# A nanobody against an Oceanospirillaceae histidine kinase

The target is a histidine kinase from Oceanospirillaceae, possibly a single domain of it.

Target sequence: MSQLAAHFDQEALSMLQEVMDDEFPELVDVYLRDSDQRLPLLHQAIAAESADDIRELAHSFKGASSNVSAHVLAELCFGLEKAGRDNELANVQEQLSDIEREYHQVKSLLQGMING

Starting nanobody, numbered sequentially along the chain: EVQLVESGGGLVQAGGSLRLSCAASGSIFSFIAERWYRQAPGKQRELVASILLQRETKYVDSVKGRFTISRDNAENTLYLQMNSLKPEDTAVYYCWDFTQGPGPKEYWGQGTQVTVSS

Structure prediction before any mutation:
């Protein structure tokens, strides 16, 4: 299994690259800048035990990750969104740790695609 | 089913202005990228303007400072404001939208004619 296949929907990513053409690096830059800002806000929402903020931030992160074909990260974000929606906050720190690990892999791979 | 319908084209004298609209109908979803293309008779279709993630805009050099792409999310409509029009802007203008959900898909409008007389 390729490194990309472990984290992305490769068919969707390939079409995204083709369609976006020379705009693909800009799409990646916007996604990474926005997502780097989402992580501290999620930590803050979890510390505040704000289920509504967790849901909204996770929903936004899920949508953004889907836009760059990062389906694994999007599924993790959906799990956190659901936790916030259902006000089931017992495991949200663990869920955020999983999201951070996956995001760092996604970020590294996307950066490699635009710098290669 | 998403459908894109362009409007706002017409005949205008050089130096004039037009605003093109591209209304999207059907299922509601987020577009990753939206573009205006144009095709003059006997020429290949060319990119005119794009908007990325509903905020980052780009333009081909020949229209910079004269054309503005924008979006109204409440009306689900993409716009192209065209000022200081020149005869070389004469073309059929097409809107284009791209989404990843549900799955990757491109959408094209039918085109609207813009004719700029000298």
């Amino acid at each position: 299994m390729s490194q990309l296949a472990a984290h992305f929907d490769q068919e969707a990513l390939s079409m995204l690259q083709e369609v976006m053409d020379d705009e693909f690096p800009e799409l990646v830059d916007v996604y990474l800048r926005d997502s780097d800002q989402r992580l501290p806000l999620l930590h803050q929402a979890i510390a505040a035990e704000s289920a509504d903020d967790i849901r909204e931030l996770a929903h936004s992160f899920k949508g953004a990750s889907s836009n760059v074909s990062a389906h694994v990260l999007a599924e993790l974000c959906f799990g956190l969104e659901k936790a916030g929606r259902d006000n089931e906050l017992a495991n949200v720190q663990e869920q955020l740790s999983d999201i951070e690990r996956e995001y760092h892999q996604v970020k590294s791979l996307l950066q490699g695609m635009i710098n290669g | 089913e998403v459908q894109l319908v362009e409007s706002g084209g017409g005949l205008v004298q050089a130096g004039g202005s037009l605003r093109l609209s591209c209304a999207a109908s059907g299922s509601i979803f987020s577009f990753i990228a939206e573009r205006w293309y144009r095709q003059a008779p006997g020429k290949q279709r060319e990119l005119v303007a794009s908007i990325l993630l509903q905020r980052e805009t780009k333009y081909v050099d020949s229209v910079k400072g004269r054309f503005t792409i924008s979006r109204d999310n409440a009306e689900n409509t993409l716009y192209l404001q065209m000022n200081s029009l020149k005869p070389e802007d004469t073309a059929v203008y097409y809107c284009w939208d791209f989404t990843q959900g549900p799955g990757p898909k491109e959408y094209w409008g039918q085109g609207t004619q813009v004719t700029v007389s000298s």

All structures and binding outcomes here are computed predictions, and none has been measured.

## CDR1 and CDR3

With threonine in place of the binder's Ile32, aspartate in place of Phe98 and leucine in place of Pro104, the modelled complex seems far more loosely bound. Ile32 originally rests against target Leu16, Leu27 and Asn67, Phe98 against Met15, Leu16 and Val19, and Pro104 against Ala12 and Met15. The mutant has no reliable pose, though polar groups plausibly suit this greasy surface poorly. The starting design remains the current lead.

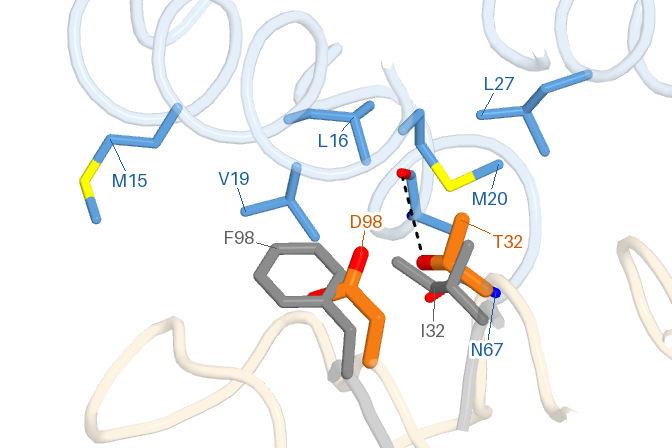
Threonine at 32 and aspartate at 98 are shown with target Leu16, Val19 and Leu27, with old side chains gray, new ones orange and target residues blue. These views use one predicted model apiece and draw its polar contacts as dashes; the description keeps to bonds found in a majority of the models.

With leucine in place of Pro104 alone, the binder is predicted to bind more tightly. Leucine keeps proline's contacts with target Ala12 and Met15, and its longer hydrocarbon side chain may cover them better. Binder Phe98 also gains target Met20, although some contacts elsewhere are lost. This design becomes the current lead.

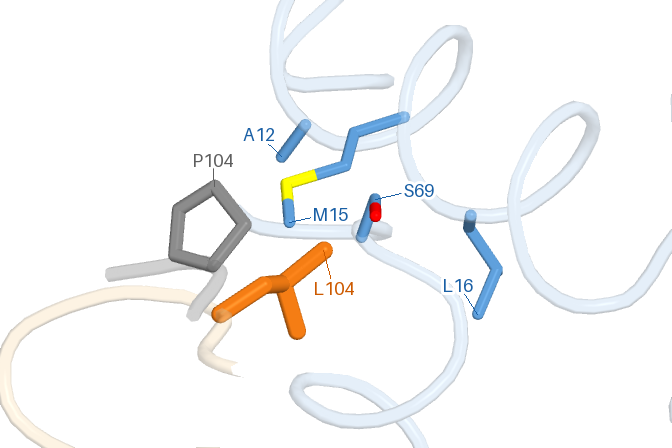
Leucine in place of Pro104 is shown with target Ala12 and Met15.

Once asparagine is introduced in place of Gln100, the predicted interaction strengthens. Glutamine hydrogen-bonds to the backbone of target Ser66, whereas asparagine bonds to both Ser66 and Asn67. The shorter amide apparently fits this polar spot better, and it is carried forward.

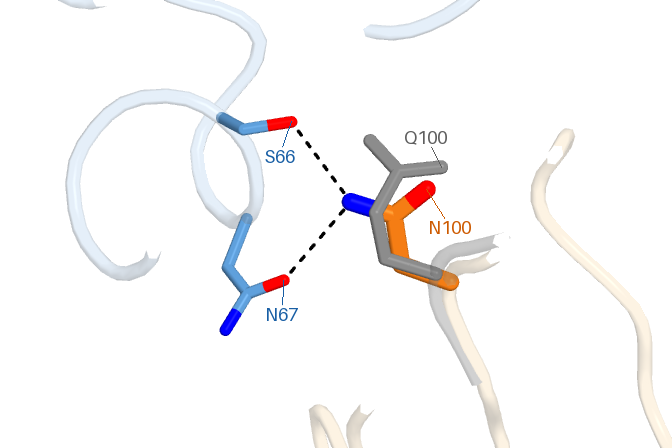
Asparagine in place of Gln100 is shown with target Ser66 and Asn67.

## CDR2 and the neighbouring loops

What phenylalanine in place of Leu52 does to predicted binding is weaken it. The ring adds target Met20 to leucine's contacts with Glu23 and Glu26, but binder Ile32 and Leu104 both lose target Leu16, and binder Glu106 loses Val19. In this setting, the extra bulk may disturb packing elsewhere. Leu52 stays.

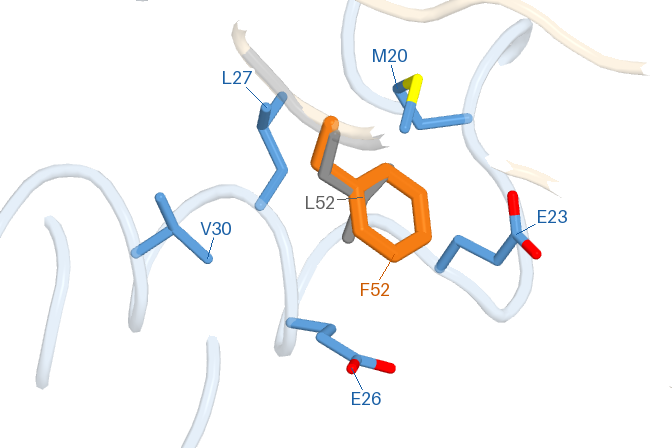
Phenylalanine in place of Leu52 is shown with target Met20, Glu23 and Glu26.

With methionine in place of Ile32, asparagine in place of Lys58 and leucine in place of Asn100, the modelled complex seems much more loosely bound. Position 32 loses target Leu27, position 58 trades a salt bridge with target Glu26 for a hydrogen bond, and position 100 gives up its hydrogen bonds and simply leans on target Asn67. Any of these could contribute, and none of the mutations is kept.

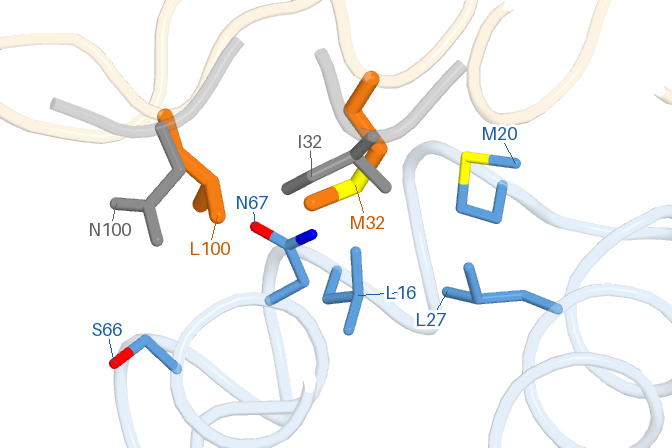
Methionine at 32 and leucine at 100 are shown with target Leu16, Leu27, Ser66 and Asn67.

With serine in place of Leu53, the binder appears to bind about as tightly in the model. Leucine lies against target Leu27, Val30 and Tyr31, while serine only grazes the first two. The contacts do not explain why this loss costs so little. The current lead keeps Leu53.

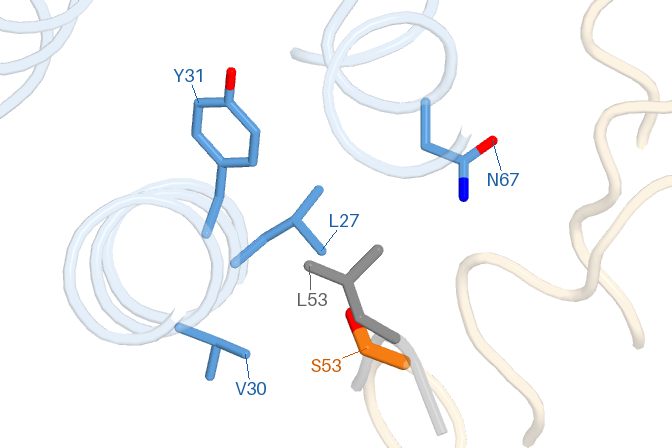
Serine in place of Leu53 is shown with target Leu27, Val30 and Tyr31.

Once tyrosine is introduced in place of the binder's Phe31, the predicted interaction persists essentially unaltered. Either ring only brushes target Asn67, so the added hydroxyl probably has little to engage. The mutation is set aside.

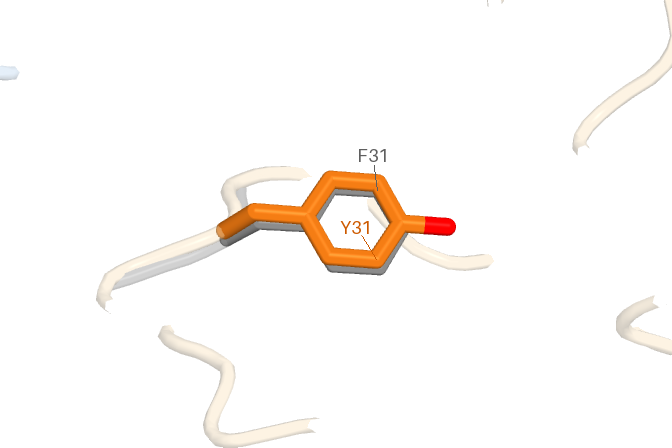
Tyrosine in place of Phe31 is shown, with no target residue close enough to draw.

What isoleucine in place of Leu52 and serine in place of Glu56 do to predicted binding is strengthen it. Isoleucine retains target Glu23 and Glu26 and adds Met20 and Leu27. Glu56 has a salt bridge with target Arg33 and touches Val30, but sits near the like charge of Asp29; neutral serine instead hydrogen-bonds to target Glu26. Broader packing, reduced repulsion or both could be responsible. The pair enters the current lead.

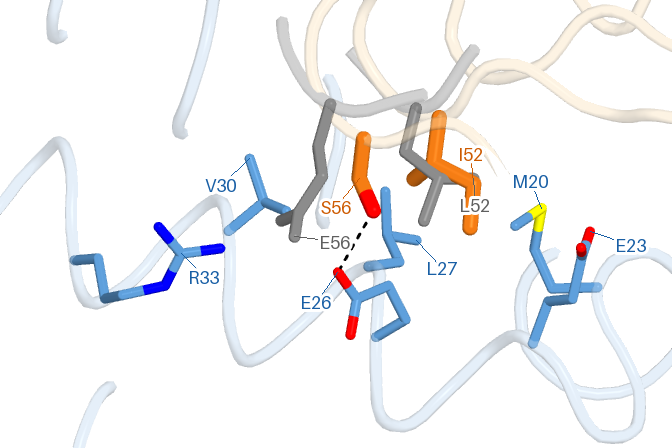
Isoleucine at 52 and serine at 56 are shown with target Met20, Glu26, Leu27 and Arg33.

With arginine in place of Ser50, the modelled complex seems about as tightly bound. Serine's hydrogen bond to target Glu23 gives way to salt bridges with Glu23 and Glu26. However, binder Arg35 loses its hydrogen bond to the backbone of target Met20, and binder Lys58 stops packing against Glu26. Gains and losses may cancel, and Ser50 stays.

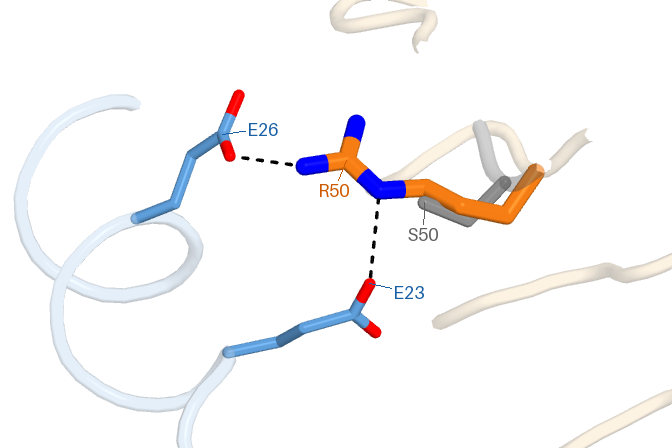
Arginine in place of Ser50 is shown with target Glu23 and Glu26.

## The hydrophobic face and its edges

With valine in place of Phe98, the binder is expected to bind less tightly. The ring spans target Leu16, Val19 and Met20, while valine reaches only Val19. Binder Ile32 also loses Leu16, and Asn100 its bond to target Ser66. Valine is hydrophobic too, so the shortfall probably lies in size and shape. Phe98 is retained.

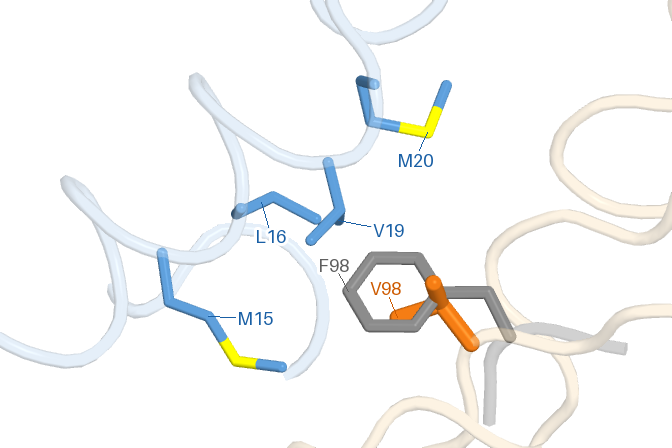
Valine in place of Phe98 is shown with target Leu16, Val19 and Met20.

Once tyrosine is introduced in place of Phe31, phenylalanine in place of Ile52 and leucine in place of Arg55, the predicted interaction strengthens. Binder Tyr31 only skims target Asn67. Phe52 keeps isoleucine's partners and adds target Val30. Leu55 lies against target Val30 and Asp34 as arginine does, giving up the salt bridge to Asp34 but removing a positive charge near Arg33.

Phenylalanine at 52 is unfavorable in the earlier design, so its value may depend on its neighbours, now Leu55 and Ser56. No single mutation can take the credit, and all three join the current lead.

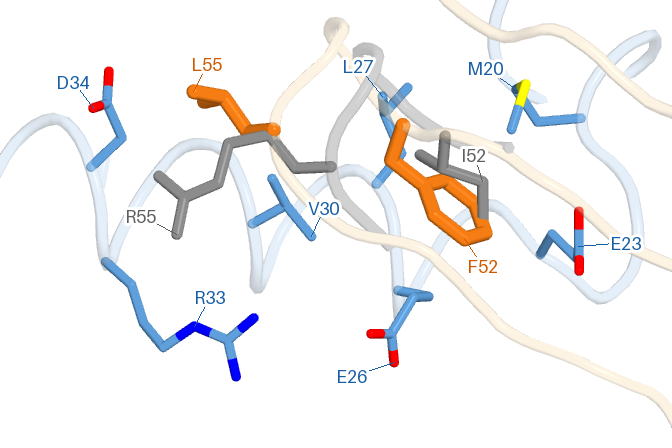
Phenylalanine at 52 and leucine at 55 are shown with target Leu27, Val30, Arg33 and Asp34.

What glycine in place of Asn100 and isoleucine in place of Leu104 do to predicted binding is weaken it. Glycine forfeits the hydrogen bonds to target Ser66 and Asn67, while isoleucine preserves the contacts with Ala12 and Met15. The missing bonds are the likelier cause, though the mutations are not separated. Neither is kept.

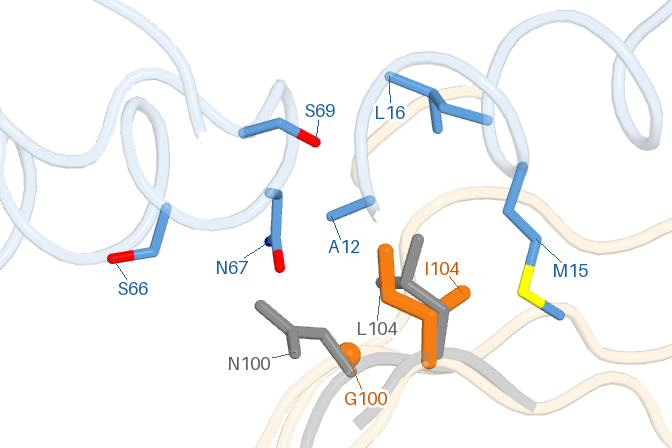
Glycine at 100 and isoleucine at 104 are shown with target Ala12, Met15, Ser66 and Asn67.

With glutamine in place of Ile32, arginine in place of Phe52 and isoleucine in place of Ser56, the modelled complex seems far more loosely bound. No dependable pose emerges. In the current lead, Ile32 and Phe52 both cover target Leu27, and Ser56 touches Val30. Putting polar and charged groups over Leu27 is a plausible problem, and the design is dropped.

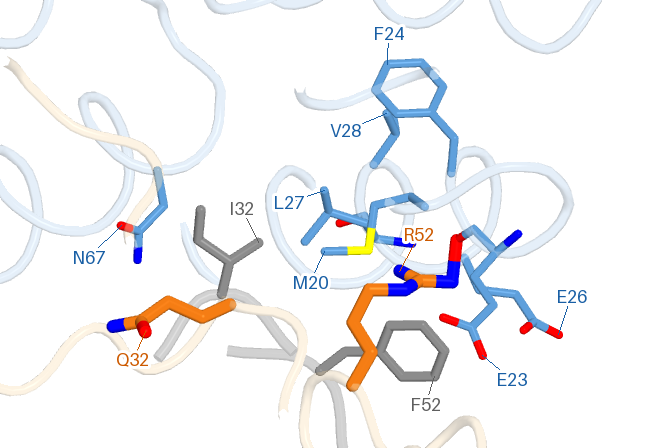
Glutamine at 32 and arginine at 52 are shown with target Met20, Glu23, Glu26 and Leu27.

With methionine in place of Ile32 alone, the binder is predicted to bind much less tightly. Isoleucine's fit against target Leu16, Leu27 and Asn67 gives way to an uncertain pose. Since methionine is also hydrophobic, the site appears to need isoleucine's compact, branched shape. This may partly explain the other designs that change position 32. Ile32 stays.

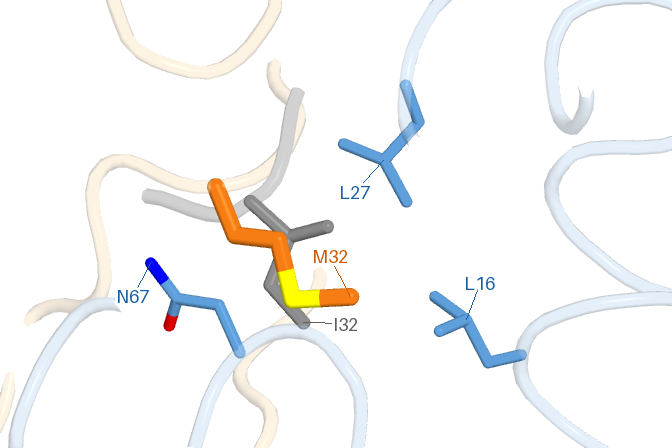
Methionine in place of Ile32 is shown with target Leu16, Leu27 and Asn67.

Once methionine is introduced in place of Leu104, the predicted interaction remains about the same. It keeps target Ala12 and Met15 and extends to Leu16 and Ser69, without evident benefit. This site seems more forgiving of shape than position 32. The current lead keeps leucine.

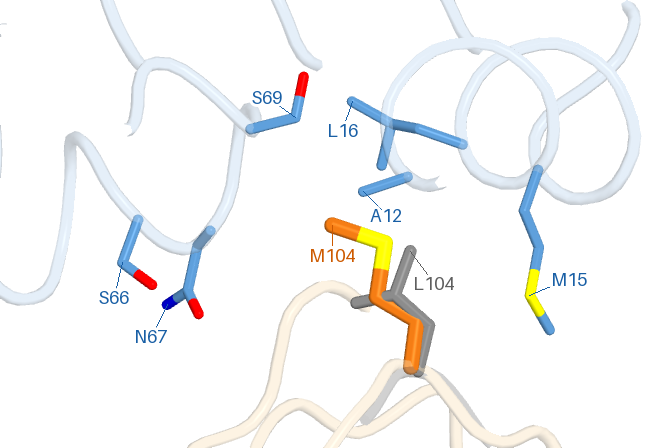
Methionine in place of Leu104 is shown with target Ala12, Met15, Leu16 and Ser69.

## Around CDR2

What threonine in place of Tyr31, glycine in place of Ser50 and methionine in place of Leu55 do to predicted binding is weaken it sharply. None of the new residues holds a steady contact. Position 50 loses its hydrogen bond to target Glu23, and position 55 leaves Val30 and Asp34. Binder Phe29 now meets target Gly63, suggesting that the whole nanobody shifts. The cause cannot be assigned to one mutation, and all are discarded.

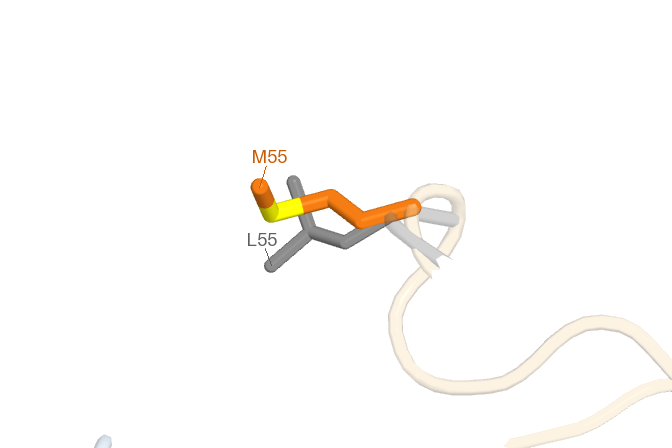
Methionine in place of Leu55 is shown with the old binder laid onto the new pose and no target residue close enough to draw.

With tryptophan in place of Leu53 and glycine in place of Ser56, the modelled complex seems far more loosely bound. Tryptophan meets the same target residues as leucine, Leu27, Tyr31 and Asn67, while glycine loses Val30. Binder Phe52 also loses Val30, and Leu55 loses target Asp34. The large ring may push the loop away, or glycine may loosen it. The current lead is unchanged.

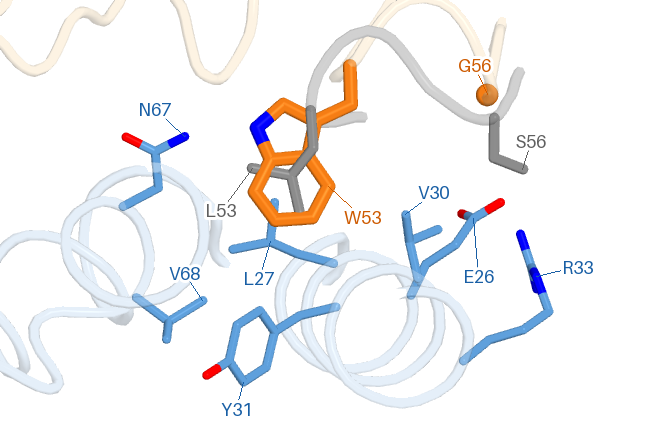
Tryptophan at 53 and glycine at 56 are shown with target Leu27, Val30, Tyr31 and Asn67.

## The whole interface

The best design carries Tyr31, Phe52, Leu55, Ser56, Asn100 and Leu104. It has a confidently modelled interface and is predicted to bind far better than the starting nanobody.

Final sequence: EVQLVESGGGLVQAGGSLRLSCAASGSIFSYIAERWYRQAPGKQRELVASIFLQLSTKYVDSVKGRFTISRDNAENTLYLQMNSLKPEDTAVYYCWDFTNGPGLKEYWGQGTQVTVSS

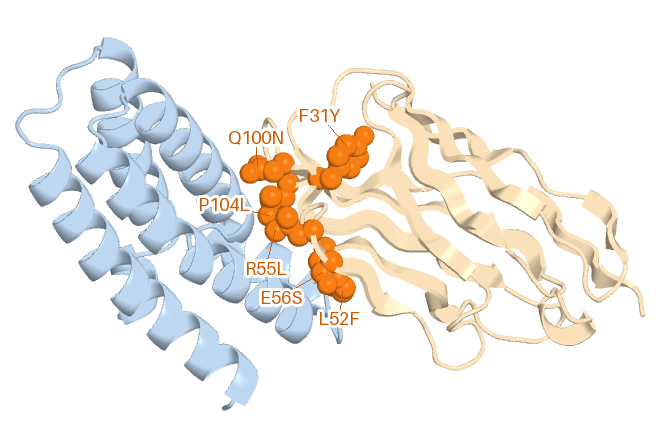
The final complex is shown with the target pale blue, the binder pale orange and side chains that differ from the start as orange spheres.

The predictions favor well-fitted hydrophobic side chains across the target's helices: binder Ile32 against Leu16 and Leu27, a large ring at 98 over Leu16, Val19 and Met20, and leucine or methionine at 104 against Ala12 and Met15. In CDR2 they favor Phe52 together with uncharged Leu55 and Ser56, all around target Val30.

The favored polar contacts are specific, with the short amide of binder Asn100 meeting target Ser66 and Asn67, and binder Arg35 and Ser50 holding target Glu23. Extra salt bridges from position 50 bring no predicted gain, while binder positions 31 and 53 tolerate tyrosine and serine, respectively.

The predictions argue most clearly against replacing Ile32, shrinking Phe98 or enlarging position 52 to phenylalanine on its own. Less certainly, because the mutations come in combinations, they discourage charge at 52 or 98, tryptophan at 53, and glycine at 50, 56 or 100.